Scientist: What surface of the target does this binder cover?

Colleague: A mostly helical face of an anti-sigma factor antagonist from Fibrobacterota, where leucine, isoleucine and phenylalanine side chains lie among charged and polar ones. The binder is a helical miniprotein of 72 residues. Every structure and binding change we discuss comes from a computed model of the complex, and none is measured.

Scientist: The target sequence is: MNENPEILTIEQIENYPAARLLRFVGDLDSTNAEATSNRILALLNDNVKTLVADFAKLRYINSTGLGALLFVNKKVKEIGGVFKVANGNENVLEIIEIIGADQLLEIYASLEDALRTLN

The starting binder is: MTEKEQKELFEGYKELLELGKDKKISAKEVLKKGREYLKEAEKADDKTFLEFLSLLFTYREVYRNLAEREAQ

Predicted structure:
Amino acid sequence: MNENPEILTIEQIENYPAARLLRFVGDLDSTNAEATSNRILALLNDNVKTLVADFAKLRYINSTGLGALLFVNKKVKEIGGVFKVANGNENVLEIIEIIGADQLLEIYASLEDALRTLN
Amino acid sequence: MTEKEQKELFEGYKELLELGKDKKISAKEVLKKGREYLKEAEKADDKTFLEFLSLLFTYREVYRNLAEREAQ
């Protein structure tokens, strides 16, 4: 229906059919946070419970964007899944740490590190 | 989490914020203790969690700036 918003692309991960790779591009903020979280949550089912978010091209996140990610994380945990975050830049990691979201999120320095944890 | 526990979480966090506003505890301590409230808020229902996040983000910038001024 709508044109592709630039914020999120979703990929399968080779050899891990229960996982999805979420590539973020640009800014995650109040203009796109709700739609992005809804797209992500729509992926979850009995067969898909592992999400790996790649922030390599995520330039900026505000409180609304982080709130959406924390909500996604909560819902994934509720179905017994896991939400992994990788490649956060200094801005992204700072907002996560200052509010204590690092206690809730599984954070990896690189996508390679996060993928290495997949069973 | 029971409805009673969720109310107690919210009221406890609001009391923590008031203690900081009244300067009865440091801004650094408000931020430190706030991290534990976020950890517990994740266990609440969706509405309570989202309302807690809204409150937390509203005060984040204020207390972060105050904590930086207190660091010597």

Each candidate is compared with the reference, the best design so far. What does Ala44Lys do, in the loop between binder helices 2 and 3?

Colleague: Computed binding goes down sharply. Ala44 hydrogen-bonds through its backbone to target Lys74, and with lysine the binder has no reliable placement. A positive charge near the target's lysines may be unwelcome, but there is no dependable structure to confirm that.

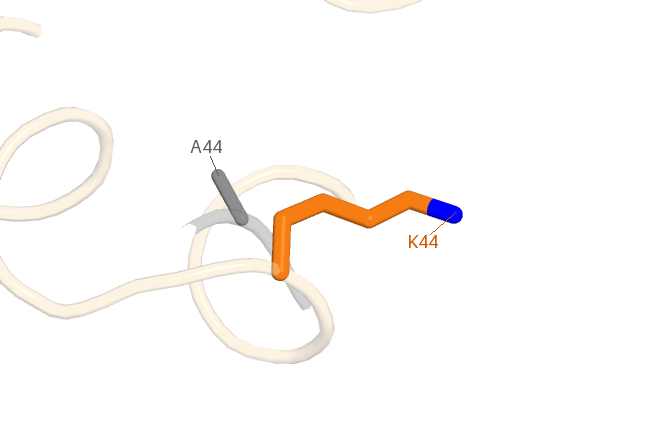
Ala44Lys is overlaid on the reference pose, with the old side chain gray and the new one orange; target residues, blue in close-ups, are too distant to appear. Only one of the repeated predictions is pictured each time, with dashes for its possible hydrogen bonds; a bond that most other predictions lack is treated as absent in the text.

Scientist: What about Ala44Trp at the same position?

Colleague: It comes out behind in the prediction. The backbone bond to target Lys74 survives and binder Lys39 gains contact with target Leu104, but binder Arg35 loses its salt bridge to Asp102 and binder Leu38 leaves Ile99. The bulky ring may shift how helix 2 sits.

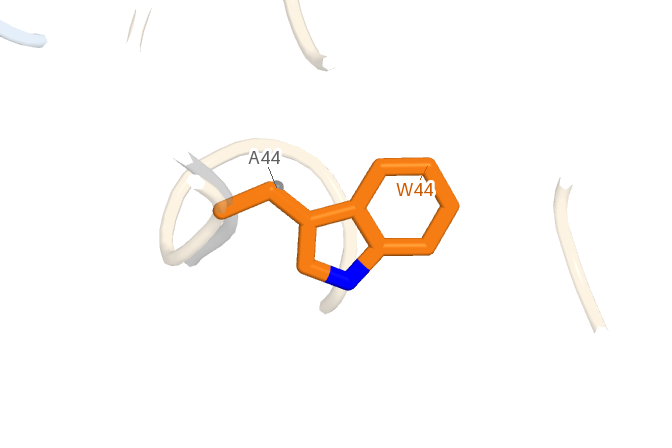
Ala44Trp is shown with no target residue near enough to draw.

Scientist: How does Leu38Gln, in helix 2, fare?

Colleague: Predicted affinity decreases greatly. Leu38 rests against target Ile99, Gly100, Ala101 and Leu104, whereas the glutamine candidate cannot be placed with confidence. A polar amide probably gives up its water on this nonpolar patch without finding enough hydrogen bonds in return.

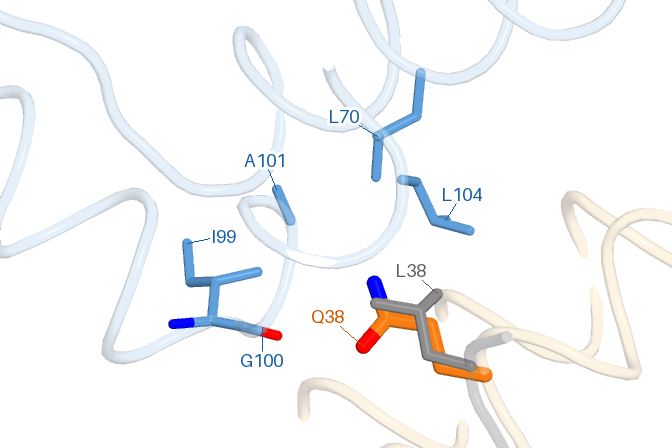
Leu38Gln is shown with target Leu70, Ile99, Gly100, Ala101 and Leu104.

Scientist: And Asp46Ala, at the start of helix 3?

Colleague: It is predicted to destabilize the complex. Asp46 forms salt bridges with target Lys74 and Lys75 and lies against Phe71, while alanine only grazes Phe71. Pairing with the lysines seems to be worth more than any repulsion from nearby target Glu78.

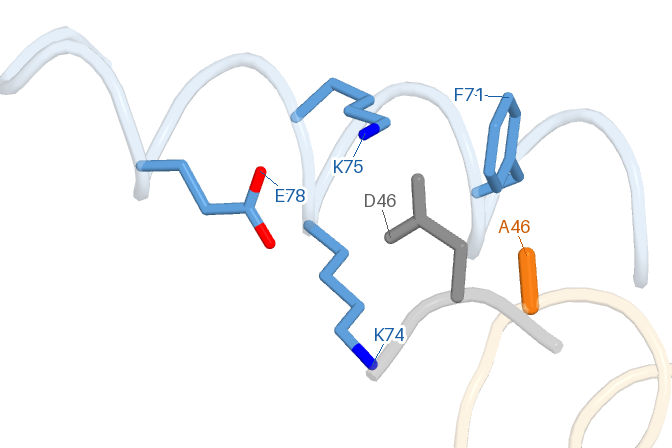
Asp46Ala appears beside target Phe71, Lys74, Lys75 and Glu78.

Scientist: What happens with Glu42Asp, in helix 2?

Colleague: Computed binding is about the same, so the reference stays. The shorter acid gives up a hydrogen bond to target Asn73 and contact with Lys74, but keeps the salt bridge to Lys77 and still touches Leu104. Those retained contacts may be all this position needs.

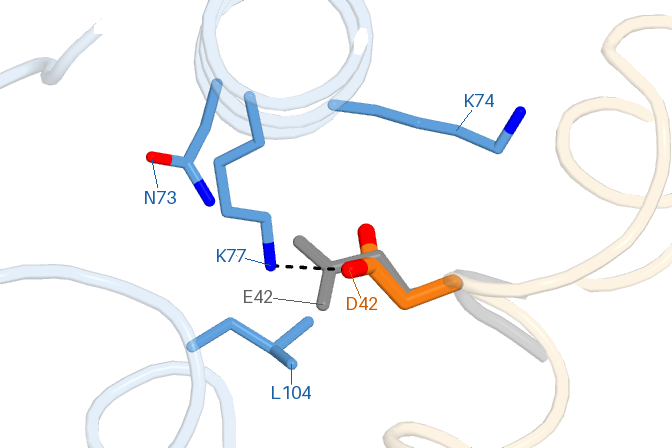
Glu42Asp is drawn with target Asn73, Lys74, Lys77 and Leu104.

Scientist: What does Phe57Pro do, within helix 3?

Colleague: Predicted affinity increases, and this candidate becomes the reference. Phe57 lies against target Ser63, Leu66 and Ile99. Proline keeps the Ile99 contact and adds a backbone hydrogen bond to Ser63, while binder Leu38 reaches target Leu70. Proline usually strains a helix, but here a smaller residue or a local bend may let the binder seat better.

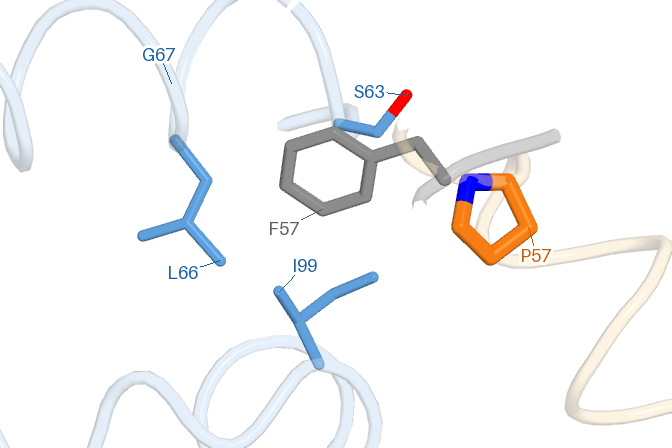
Phe57Pro is shown among target Ser63, Leu66, Gly67 and Ile99.

Scientist: With Pro57 carried forward, how does Asp46Ile do?

Colleague: It falls far behind in the prediction. The aspartate's salt bridges to target Lys74 and Lys75 become impossible, and no trustworthy binding arrangement emerges. Alanine also removes the charge, so the extra cost may come from putting a branched, nonpolar group beside those lysines.

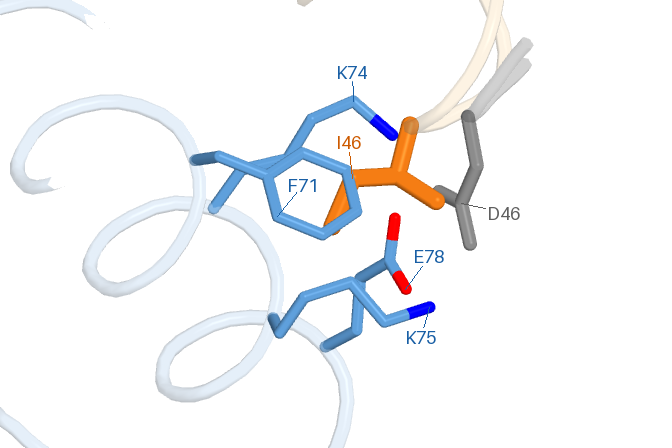
Asp46Ile is overlaid on the reference pose with target Phe71, Lys74, Lys75 and Glu78.

Scientist: What about Lys39His, in helix 2?

Colleague: Predicted affinity is essentially unchanged, and Lys39 stays. Lysine and histidine each just brush target Gln103, so there appears to be little to gain or lose.

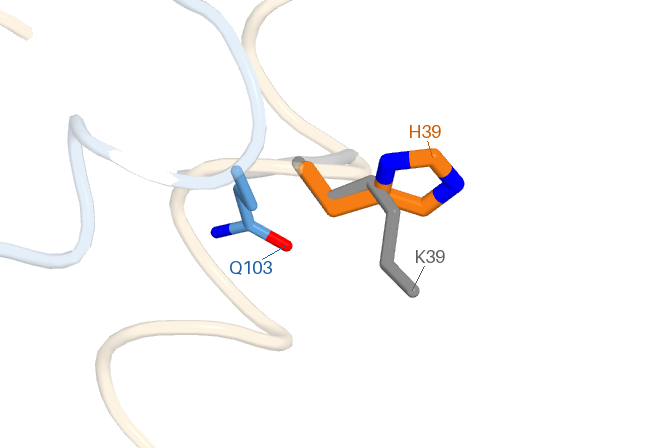
Lys39His is shown near target Gln103.

Scientist: And Leu56Ser, in helix 3?

Colleague: Computed binding goes down steeply. Leu56 sits against target Ile99, while serine makes no lasting contact with the target. A small polar side chain probably leaves that hydrophobic surface poorly covered.

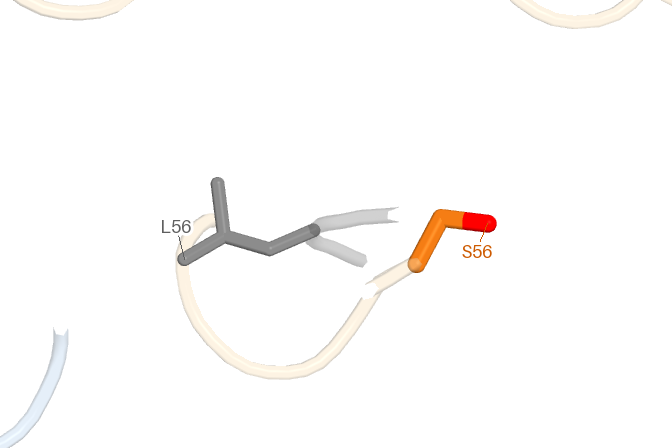
Leu56Ser is shown with the reference binder overlaid on the new pose and no target residue within drawing range.

Scientist: What comes of Phe10Ile, over in helix 1?

Colleague: It comes out ahead in the prediction, and Ile10 joins Pro57 in the reference. Neither phenylalanine nor isoleucine touches the target consistently, so the contacts don't explain the gain. A change in how the binder's own helices fit together is one possibility.

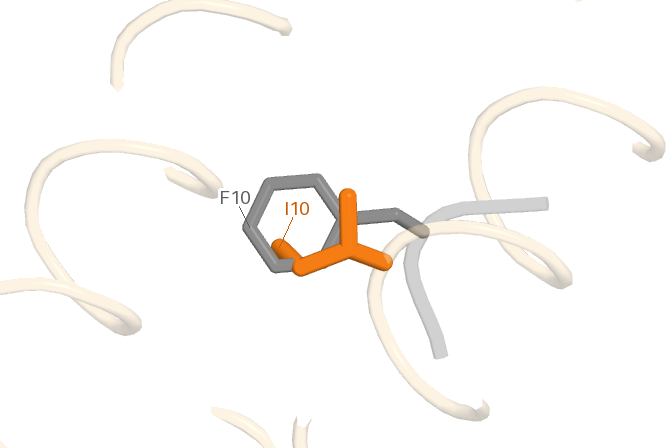
Phe10Ile appears with no target residue close enough to include.

Scientist: How does Tyr59Thr, in helix 3, compare with that reference?

Colleague: The two are about level in the prediction, so tyrosine stays. In the current reference, Tyr59 hydrogen-bonds to target Glu94 and lies against Ile95 and Ile98. Threonine instead bonds to the target's Tyr60, while binder Tyr63 and Leu66 take up contact with target Ile95 and Ile98, respectively. The exchange may roughly balance.

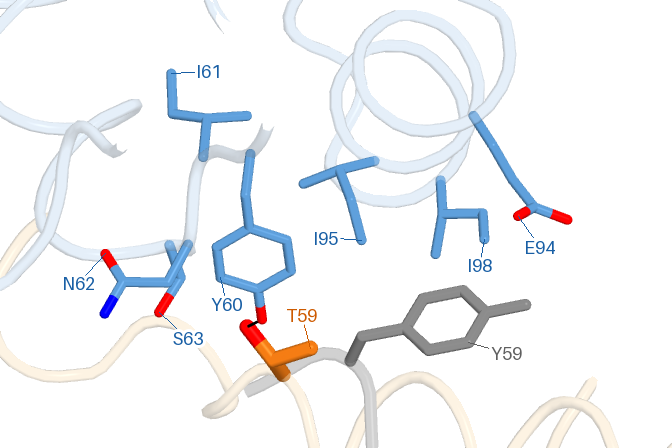
Tyr59Thr is drawn with target residues including Tyr60, Glu94, Ile95 and Ile98.

Scientist: What does Glu42Asp do now that Ile10 and Pro57 are present?

Colleague: Again computed binding holds steady, and the substitution is not kept. Aspartate preserves the salt bridge to target Lys77 and the contact with Leu104, but leaves Lys74. Binder Tyr59 also loses its hold on target Glu94 and Ile98, at no evident cost.

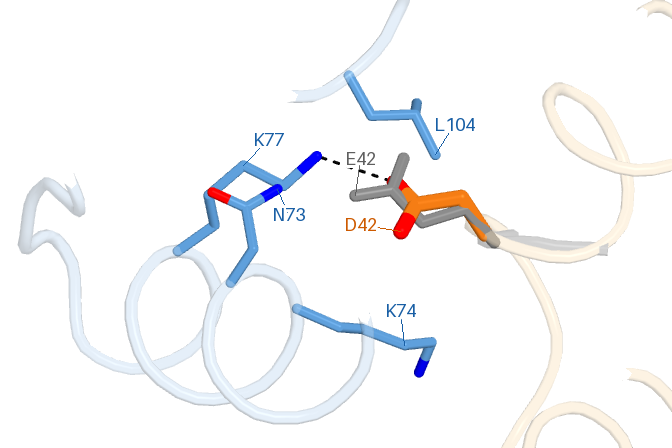
Glu42Asp appears alongside target Asn73, Lys74, Lys77 and Leu104.

Scientist: What about Leu56His?

Colleague: It is predicted to destabilize the complex severely. Histidine still touches target Ile99, as leucine does, but binder Leu53 loses target Leu70 and binder Tyr59 loses Glu94. A flat, polar ring probably fits this spot badly and disturbs its neighbours, so contact alone does not show that a residue suits its place.

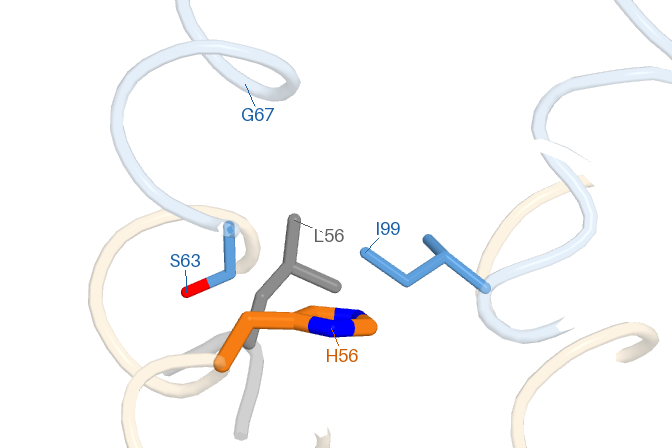
Leu56His is shown with target Ser63, Gly67 and Ile99.

Scientist: And Leu56Thr?

Colleague: Predicted affinity decreases, though less than with serine or histidine. Threonine retains the contact with target Ile99, and binder Lys39 settles against target Gln103. Threonine's methyl group may replace part of leucine's nonpolar surface, but the side chain is shorter and carries a hydroxyl.

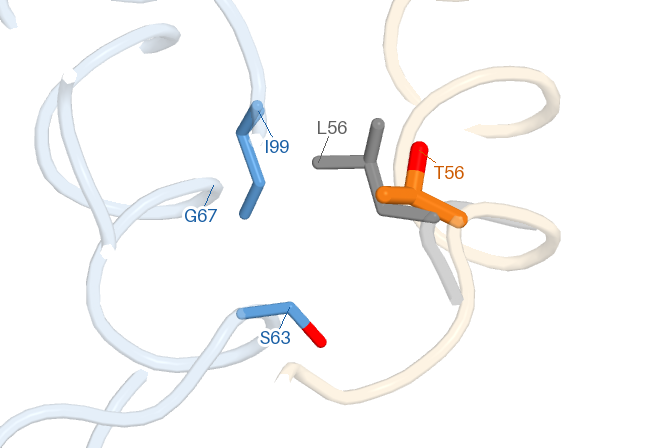
Leu56Thr appears beside target Ser63, Gly67 and Ile99.

Scientist: How does Leu56Ile fare?

Colleague: Computed binding hardly moves, and Leu56 remains. Isoleucine keeps the contact with target Ile99 and also meets Ser63, with a backbone hydrogen bond, while binder Glu42 slips off target Lys74. Taken together, the substitutions at 56 suggest a need for an aliphatic side chain of about leucine's size.

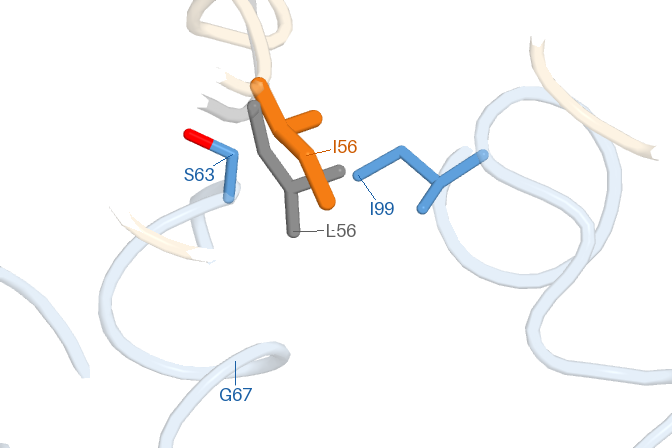
Leu56Ile is drawn with target Ser63, Gly67 and Ile99.

Scientist: What happens with Tyr59Ser?

Colleague: It roughly ties with the reference in the prediction and is not adopted. Serine loses tyrosine's hydrogen bond to target Glu94 and its contact with Ile98, and only skims Ile95 and the target stretch from Tyr60 to Ser63. As with threonine, the ring seems dispensable in this reference.

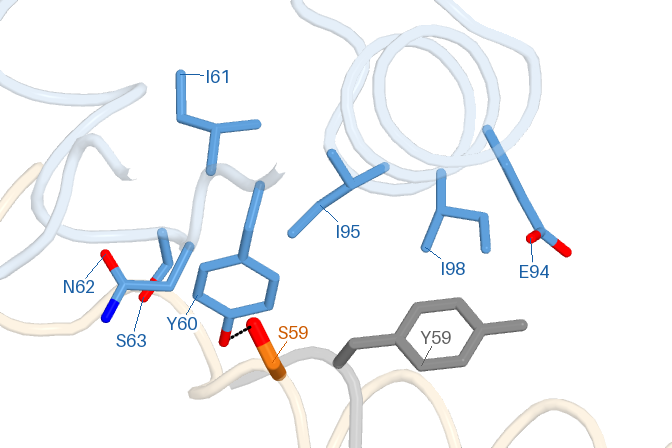
Tyr59Ser is shown with target residues including Tyr60, Ser63, Glu94, Ile95 and Ile98.

Scientist: What does Arg35His do, in helix 2?

Colleague: Predicted affinity stays about where it is, and arginine is retained. Arg35 forms a salt bridge with target Asp102 and a hydrogen bond to the backbone of Glu97. Histidine bonds instead to the target backbone at Ile98 and Gly100, and keeps its own backbone bond to Gln103. These new bonds may offset the lost charge pairing.

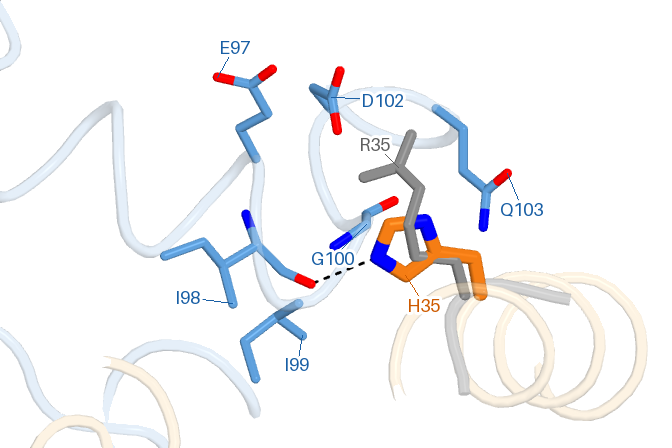
Arg35His appears among target Glu97, Ile98, Ile99, Gly100, Asp102 and Gln103.

Scientist: And Thr58Ser, in helix 3?

Colleague: There is no real change in computed binding, so Thr58 stays. Either residue makes only glancing contact with target Ser63, which suggests that threonine's extra methyl group does little at the interface.

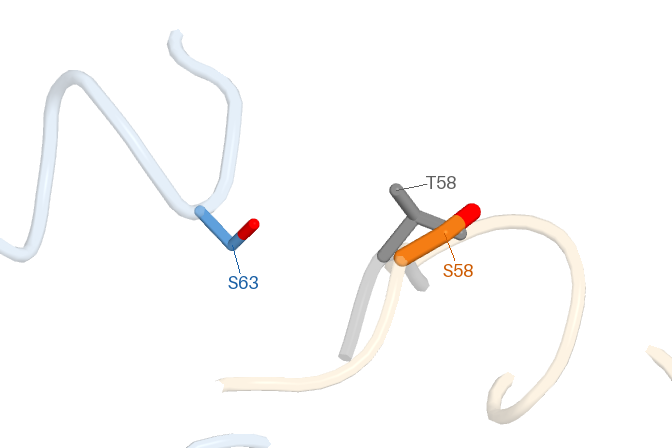
Thr58Ser is shown next to target Ser63.

Scientist: What about Arg60Val, in the same helix?

Colleague: Computed binding goes up by a large margin, making this the reference. Arg60 touches target Ile95, Ile98 and Ile99 in the starting design, but has no stable target contact in the design carrying Ile10 and Pro57. Valine nestles against Ile99. Binder Pro57 and Lys39 gain contact with target Ser63 and Gln103, respectively, and binder Tyr59 moves its hydrogen bond from target Glu94 to the backbone of Ile98. A compact nonpolar side chain probably suits these isoleucines better than a long charged one.

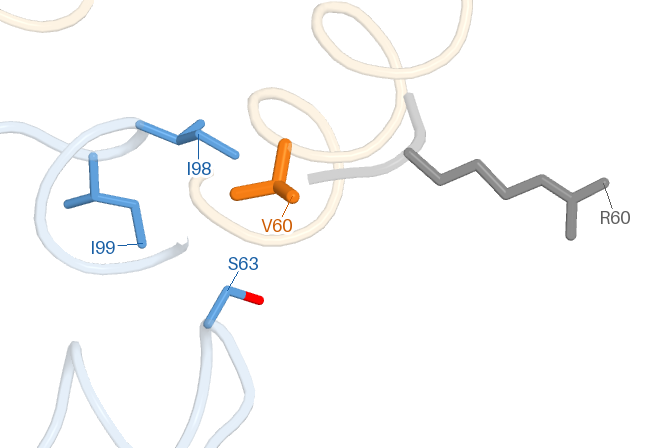
Arg60Val is shown with target Ser63, Ile98 and Ile99, with the previous binder overlaid on the new pose.

Scientist: Which design is best overall?

Colleague: The one carrying Phe10Ile, Phe57Pro and Arg60Val. It comes out far ahead of the start in the prediction, with a confidently modelled interface.

Its sequence is: MTEKEQKELIEGYKELLELGKDKKISAKEVLKKGREYLKEAEKADDKTFLEFLSLLPTYVEVYRNLAEREAQ

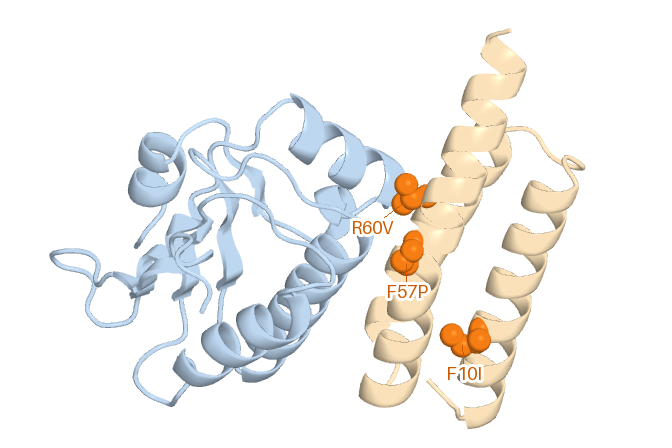
The whole final complex is shown with the target pale blue, the binder pale orange and the side chains changed by Phe10Ile, Phe57Pro and Arg60Val as orange spheres.

Scientist: So what does this target want from a binder?

Colleague: The predictions favor aliphatic side chains around target Ile99: leucine at binder position 38, leucine or isoleucine at 56, and valine at 60. Binder Phe49, Leu50 and Leu53 cover the neighbouring patch at target Leu70 and Phe71, though no candidate tests them. Proline at 57 and isoleucine at 10 are each favored over phenylalanine, for less certain reasons.

At the charged edge, the predictions favor aspartate at binder position 46, facing target Lys74 and Lys75, and a small alanine at 44. Either acid serves at 42, opposite target Lys77. Binder positions 35, 39, 58 and 59 tolerate the substitutions tried, even where hydrogen bonds are rearranged.

For predicted affinity, the things to avoid are polar side chains at binder positions 38 and 56, loss of the acid at 46, and a bulky or positively charged residue at 44.